Client: My target is T-cadherin: SILATPILIPENQRPPFPRSVGKVIRSEGTEGAKFRLSGKGVDQDPKGIFRINEISGDVSVTRPLDREAIANYELEVEVTDLSGKIIDGPVRLDISVID

My starting nanobody is: QVQLVESGGGLVQPGGSLRLSCVDSRSISRPHVRNWYRQAPGKERELVAALILGTRAIYADSVKGRFTISRDNAKNTVYLQMRDLKPEDTAVYYCNLQLPAGESDSPWGQGTQVTVSS

Folding the sequences together gives this model.
């Protein structure tokens, strides 16, 4: 199973970017498998704001956030095998932008 | 340093209700999330509910409409009100305080056991 604890990120953070903001954990590990992150802020506009390390589960933000523009990101985390077939999840990853 | 204490678990029949409490001995003024997790024997720990910034609640799909997370600021206590309990809700329930990215979380406590059985 996948543990995706909510993440709080201050808006208007200063460099460096990308910046680690949290970690998703799979109890079975990721041997022969990969994390995948999706949703608004990743693969839906605005794209590329968040990404996940496919092996470690580290979640990072790629630029400063503006709470007035988007205050919450409701993302999904899945685990796939090496062929891309989903083998775990999806689970919700909730990210909230704070003042 | 960080001390979160869970209580309120017990044995209850299916369809019953329990209210879990999570008392925090700290005075934390920073933005935070209060989480409830559960872990059944032989299963992985899962997020049950979260109270984000003291106001926005989110829930696992399996408990939506049956569980409610809330907070009493005067008592530094977060509650998990569980209604319409089912045998699959049987687990040890843990609370956790989560600070903004890059800050330490509390260790896991012993939790409080909830058993739903006739």
């Amino acid at each position: 199973s996948i543990l995706a604890t909510p993440i709080l990120i201050p808006e208007n953070q200063r460099p460096p970017f990308p910046r680690s903001v949290g970690k998703v954990i799979r109890s079975e590990g990721t041997e022969g498998a990969k994390f995948r992150l999706s949703g608004k802020g990743v693969d839906q506009d605005p794209k590329g704001i968040f990404r996940i390390n496919e092996i470690s589960g580290d979640v990072s933000v790629t630029r400063p956030l503006d709470r007035e523009a988007i205050a919450n990101y409701e993302l999904e985390v899945e685990v796939t095998d090496l062929s891309g077939k989903i083998i775990d999840g999806p689970v919700r990853l909730d990210i909230s932008v704070i003042d | 340093q960080v001390q979160l204490v869970e209580s309120g678990g017990g044995l209850v029949q299916p369809g019953g209700s329990l209210r879990l409490s999570c008392v925090d001995s700290r005075s934390i003024s920073r933005p935070h999330v209060r989480n409830w997790y559960r872990q059944a024997p032989g299963k992985e720990r899962e997020l049950v509910a979260a109270l984000i910034l003291g106001t926005r609640a989110i829930y696992a799909d399996s408990v939506k409409g049956r569980f409610t997370i809330s907070r009493d600021n005067a008592k530094n206590t977060v509650y998990l009100q569980m209604r319409d309990l089912k045998p699959e809700d049987t687990a040890v329930y843990y609370c956790n305080l989560q600070l903004p990215a890059g800050e330490s979380d509390s260790p896991w406590g012993q939790g409080t056991q909830v058993t739903v059985s006739s």

How does it sit?

Consultant: Every structure and binding verdict here is computed, not measured, and numbering runs sequentially along each chain. The nanobody's P31, V33, L53 and P100 cover a hydrophobic patch formed by target P6, L8 and I98. CDR2 reaches toward polar target residues N72, D94 and S96, while framework Y37 meets target L3 and T5.

Client: How does P31G, V33E, R56Y compare with the start?

Consultant: In CDR1, P31 touches target I98 and V33 touches P6 and L8; CDR2's R56 bonds with target N72, D94 and S96. The mutant probably underperforms badly, with no reliable pose. A buried charge or lost salt bridge could explain it, but the changes aren't separable.

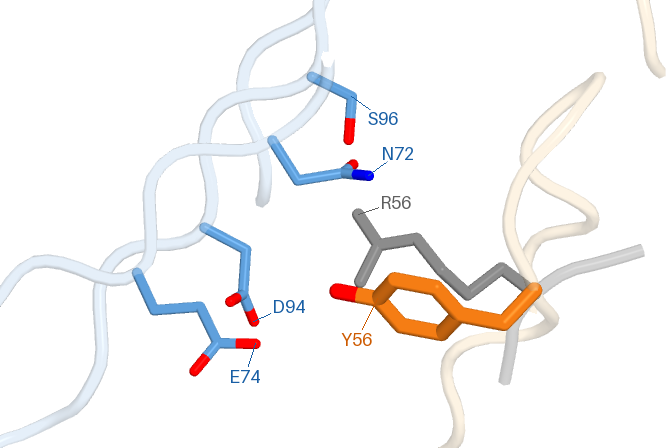
R56Y near target N72, E74, D94 and S96, with the old side chain gray, the new orange and the target blue. These views use one predicted model apiece and draw its polar contacts as dashes; the text counts only contacts that most of the models share.

Client: Can I order S29T, A57T, A101I without losing binding?

Consultant: S29 and A57 have no lasting contacts; CDR3's A101 pairs backbones with target L8 and touches V21. Yes, binding should improve. I101 keeps those contacts and adds target I9 and P10, while neither threonine engages steadily. The extra hydrophobic packing is the likely, though not isolated, cause. All three enter the working design.

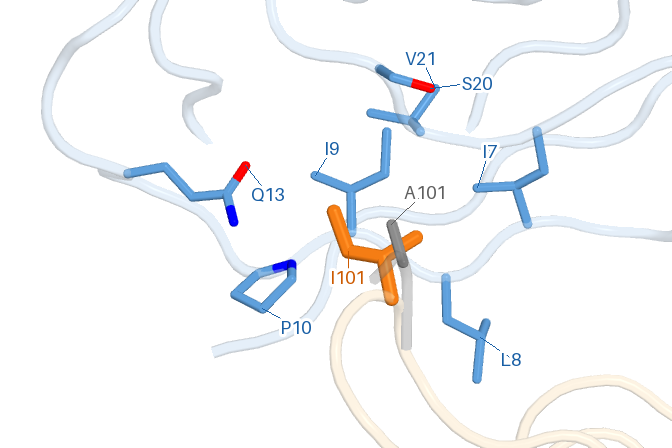
A101I beside target L8, I9, P10 and V21.

Client: What would V33A, P100L, I101L do to engagement?

Consultant: V33 and CDR3's P100 flank target L8, and I101 lies along that strand. Probably far weaker engagement, with no dependable pose. All three remain hydrophobic, so shape may matter too.

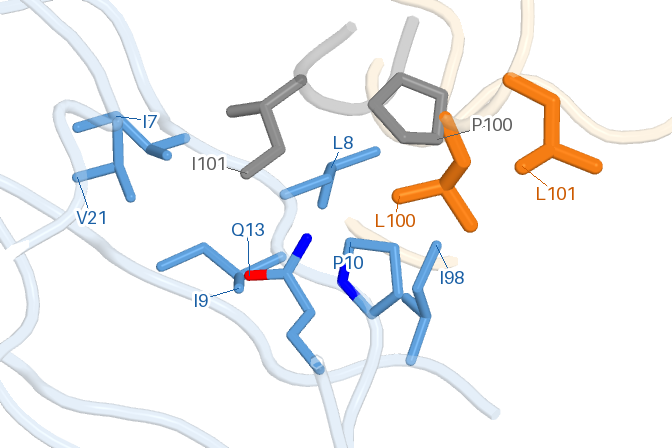
I101L and P100L overlaid on the earlier pose, near target L8, I9, V21 and I98.

Client: Does L53N weaken binding?

Consultant: L53, in CDR2, rests against target L8 and I98. Yes, the prediction is much weaker, without a credible pose. A polar amide is presumably a poor cover for those greasy side chains.

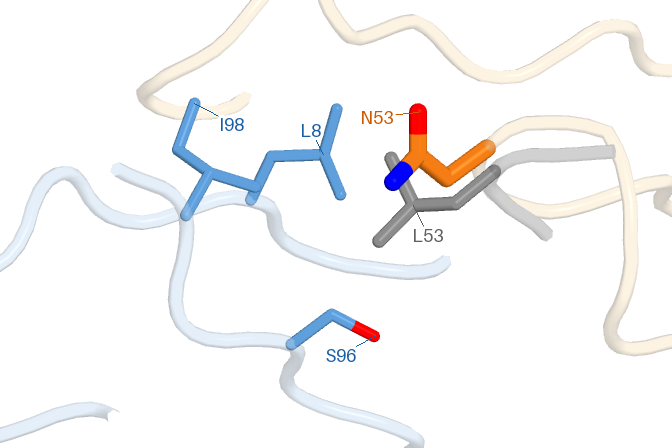
L53N near target L8, S96 and I98.

Client: Evaluate P31H, L53F, I101V for me.

Consultant: P31 and L53 share target I98, and I101 touches target I9, P10 and V21. This probably falls far below the working design, and no pose is convincing. The larger rings may crowd the patch, though no single change can be blamed.

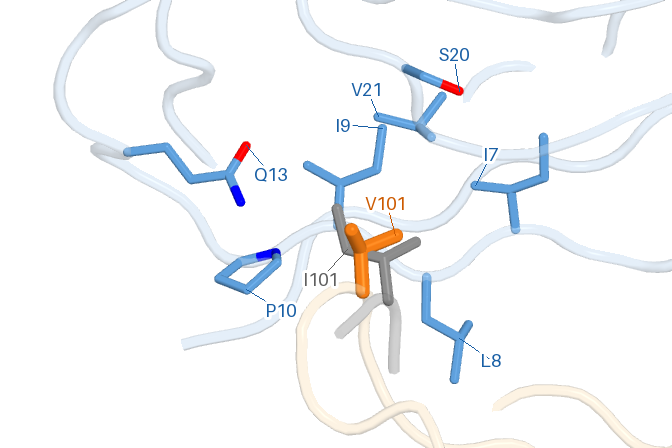
I101V beside target L8, I9, P10 and V21.

Client: Is L99V safe to order?

Consultant: L99, in CDR3, only grazes target L8. No, binding likely drops. Valine grazes it too, so contacts don't explain the loss.

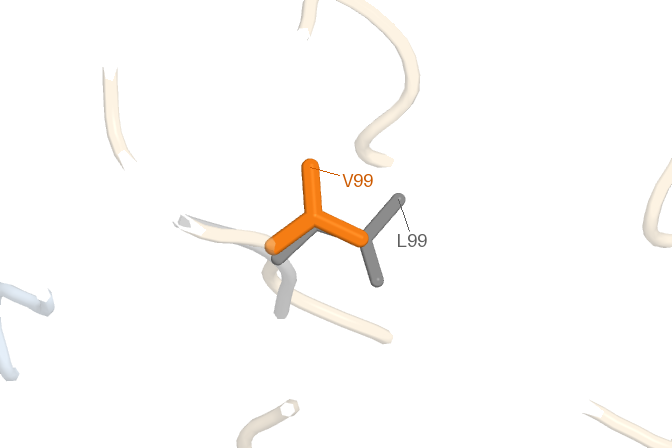
L99V, with no target residue close enough to draw.

Client: Predict the consequence of I58N.

Consultant: In the working design, CDR2's I58 just brushes target P6, R92 and D94. Probably stronger engagement. N58 packs against and hydrogen-bonds with both R92 and D94, and binder R56 gains a hydrogen bond to target N72. An amide donates and accepts hydrogen bonds, which plausibly suits this oppositely charged pair. We keep it.

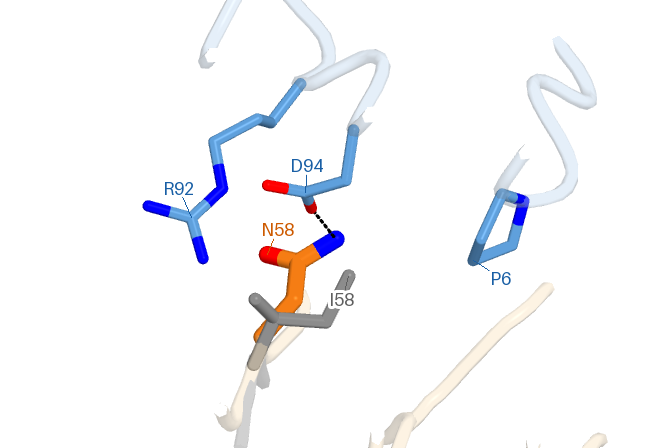
I58N near target P6, R92 and D94.

Client: Does P100D cost binding?

Consultant: P100 sits against target L8 and I98. Yes, heavily, by prediction, and no trustworthy pose emerges. Aspartate would bring charge onto a nonpolar surface and remove proline's constraint on the loop.

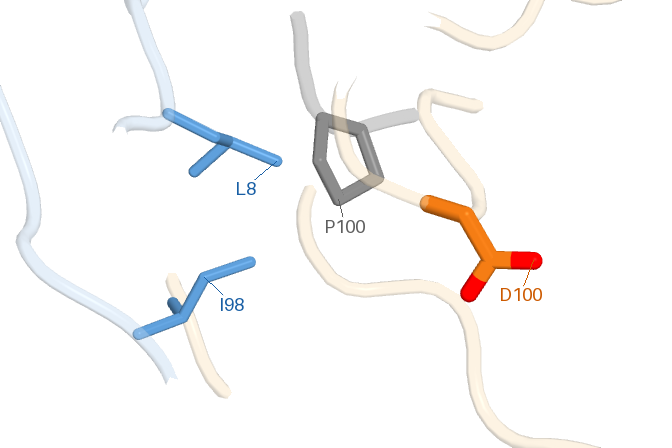
P100D near target L8 and I98.

Client: How does P31Y, L53N, R56S measure up?

Consultant: P31 touches target I98, L53 touches L8 and I98, and R56 now bonds with target N72 and E74. It probably underperforms by a wide margin. Y31 keeps I98 and hydrogen-bonds to target D99, N53 hydrogen-bonds to target S96, and S56 holds nothing steadily. The new bonds apparently cannot replace the lost packing and salt bridge.

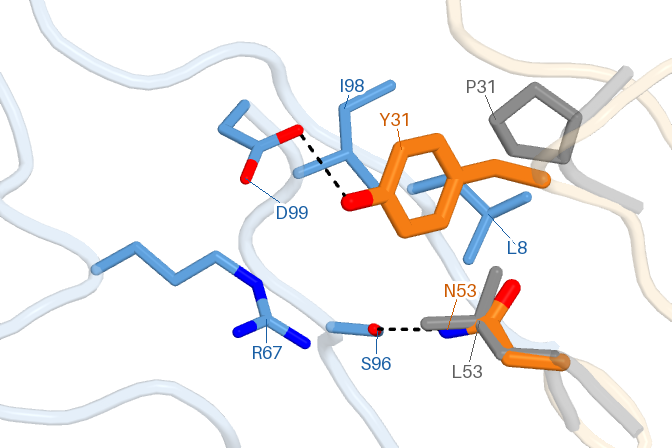
P31Y and L53N near target L8, S96, I98 and D99.

Client: Can I order L53W without worry?

Consultant: Leucine there spans target L8 and I98. No, binding likely drops sharply. Tryptophan scarcely reaches I98, and binder I101 loses target I9. Taken with asparagine's result, this suggests the site needs both nonpolar character and modest size.

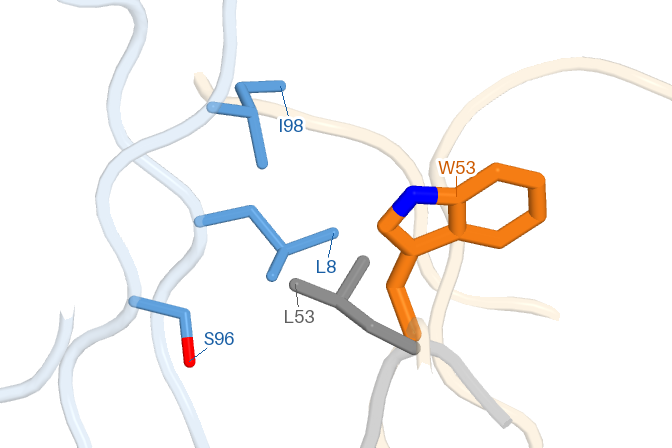
L53W near target L8, S96 and I98.

Client: What should I expect from A50D?

Consultant: A50, in CDR2, lightly touches target P6. Probably much weaker engagement, with no reliable pose. There may be too little room or water there for a carboxylate.

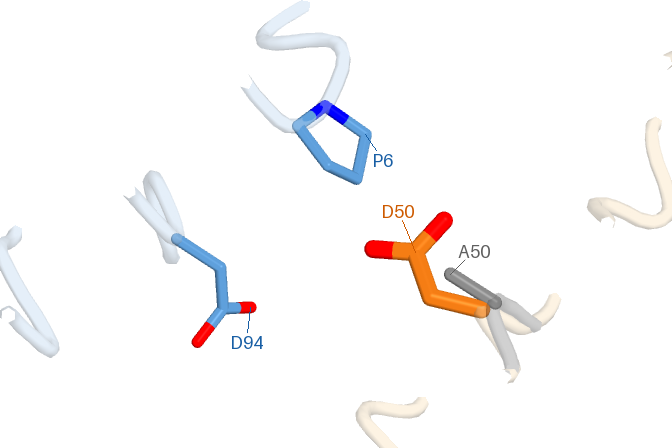
A50D overlaid on the earlier pose, near target P6 and D94.

Client: Does N58E weaken binding?

Consultant: N58 hydrogen-bonds with target R92 and D94. Yes, it is predicted to. Glutamate forms a salt bridge with R92 but lies near target E74 and D94, and binder R56 loses its bonds to N72 and E74. Repulsion seems to outweigh the new pairing.

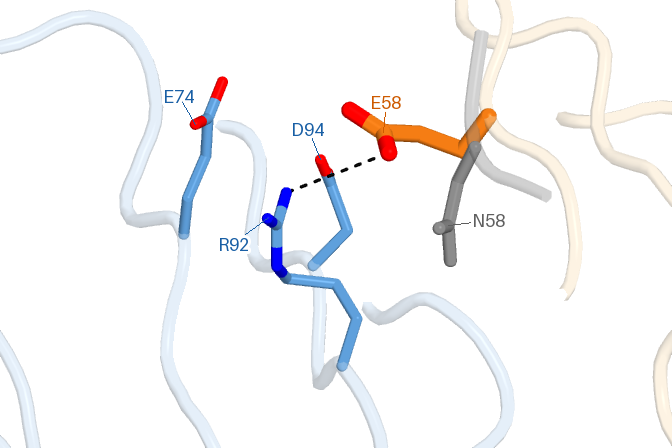
N58E among target E74, R92 and D94.

Client: Evaluate R56E against the working design.

Consultant: R56 hydrogen-bonds to target N72 and forms a salt bridge with E74. The mutant probably does far worse. Glutamate loses both and faces E74 with like charge, suggesting this acidic spot favors a positive partner.

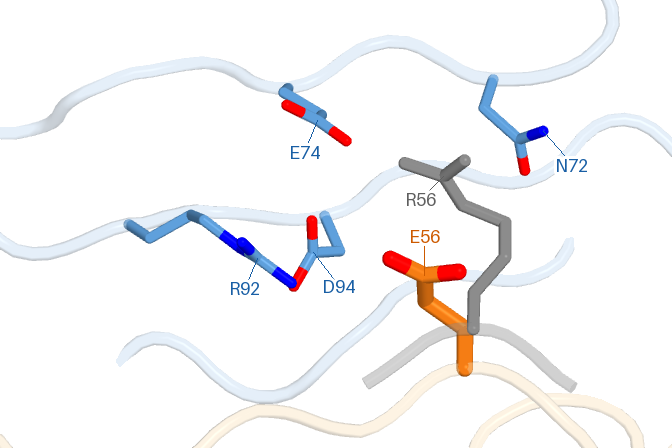
R56E near target N72, E74, R92 and D94.

Client: Could I order N35Q, L53F, P100A and keep binding?

Consultant: CDR1's N35 skims target T5 and P6, while L53 and P100 cover target L8 and I98. No, binding likely falls steeply, and no pose is dependable. Reshaping both sides of the patch may spoil the fit, but each change's share is unknown.

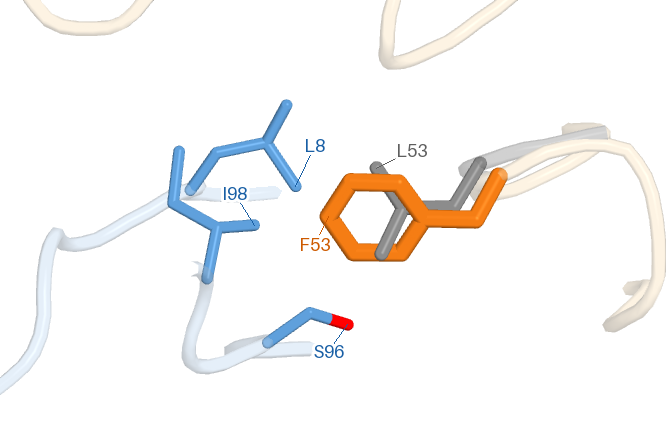
L53F overlaid on the earlier pose, near target L8, S96 and I98.

Client: Predict the effect of L99M.

Consultant: L99 has only that faint contact with target L8. Probably stronger engagement, so M99 joins the working design. Methionine makes no lasting target contact. Since valine fared worse, this position might influence CDR3's shape, but that is conjecture.

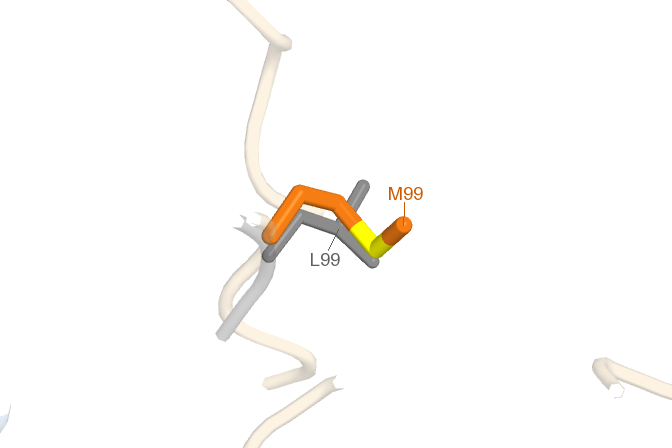
L99M, with no target residue within drawing range.

Client: Does N35L hurt binding?

Consultant: N35 sits at the fringe of target T5 and P6. Yes, a large loss is predicted, with no convincing pose. Such light contacts don't explain it; asparagine may support the nanobody's own structure.

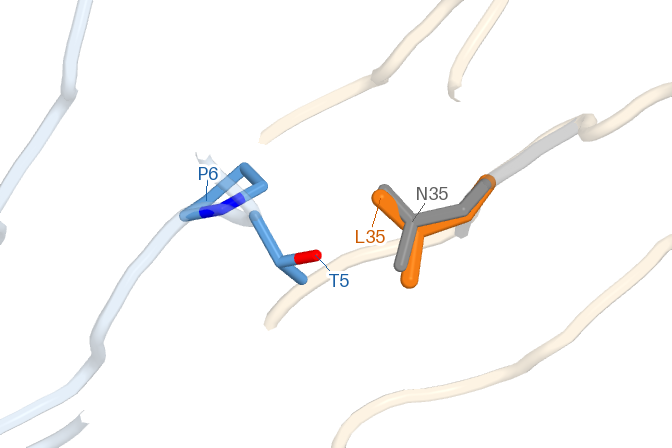
N35L overlaid on the earlier pose, near target T5 and P6.

Client: How does V33L, L53I, Q98P compare?

Consultant: V33 and L53 meet at target L8, and CDR3's Q98 hydrogen-bonds to the backbone of target P6. It probably underperforms severely, lacking a credible pose. Proline cannot donate that bond, though the altered branching at 33 and 53 could also contribute.

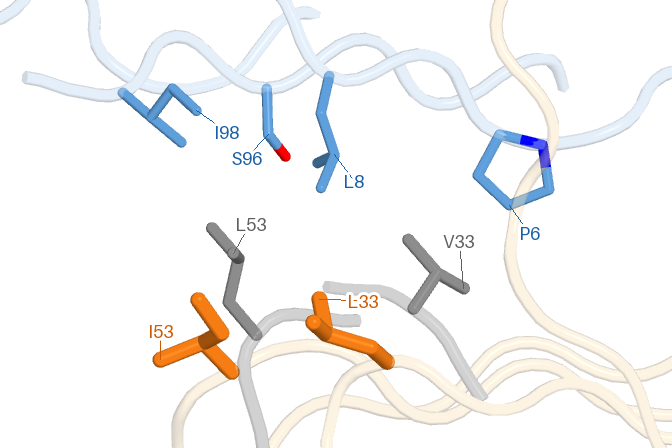
L53I and V33L overlaid on the earlier pose, near target P6, L8 and I98.

Client: Can I order V33I without losing binding?

Consultant: V33 nestles against target P6 and L8. Yes, binding should hold about steady. Isoleucine touches the same pair, probably because it shares valine's branching. With no clear gain, V33 stays.

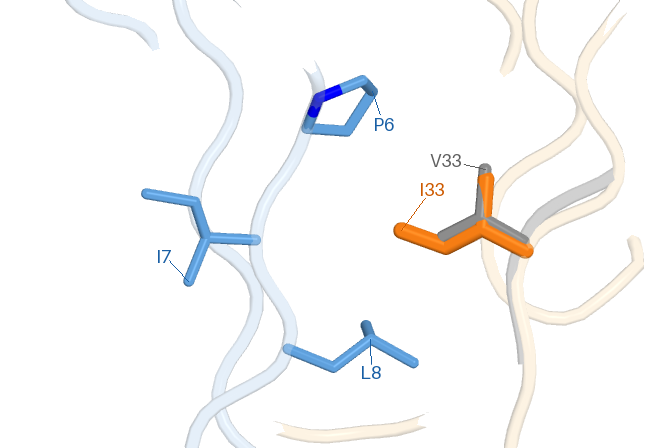
V33I beside target P6, I7 and L8.

Client: Which design is best overall?

Consultant: The one carrying S29T, A57T, I58N, L99M and A101I. It is predicted to bind far better than the start, with moderate confidence in its interface: QVQLVESGGGLVQPGGSLRLSCVDSRSITRPHVRNWYRQAPGKERELVAALILGTRTNYADSVKGRFTISRDNAKNTVYLQMRDLKPEDTAVYYCNLQMPIGESDSPWGQGTQVTVSS

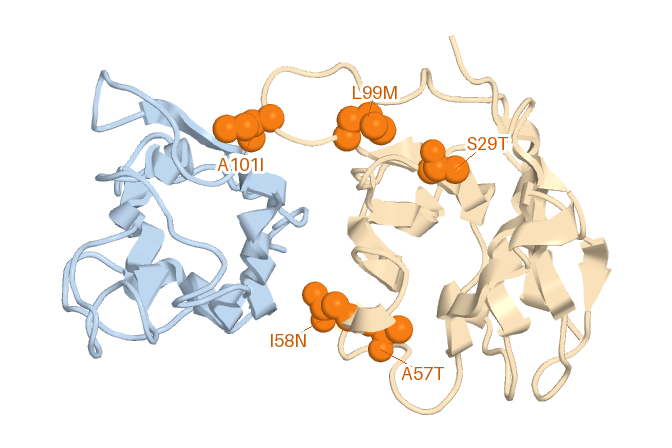
The final complex, target pale blue and binder pale orange, with side chains that differ from the start as orange spheres.

Client: So what does this target want?

Consultant: The predictions favor compact nonpolar side chains over target P6, L8 and I98: binder P31, valine or isoleucine at 33, L53 and P100. Along the target's L8 strand, they favor backbone pairing from I101, which also covers I9, P10 and V21. Binder Y37 and Q98 hydrogen-bond to target T5 and P6.

On the polar side, they favor positive R56 against target E74 and D94, and neutral N58 between target R92 and D94. Methionine is preferred at binder 99, for unclear reasons.

They disfavor acidic residues at binder 50, 56, 58 and 100, polar or bulky replacements for L53, and leucine in place of N35.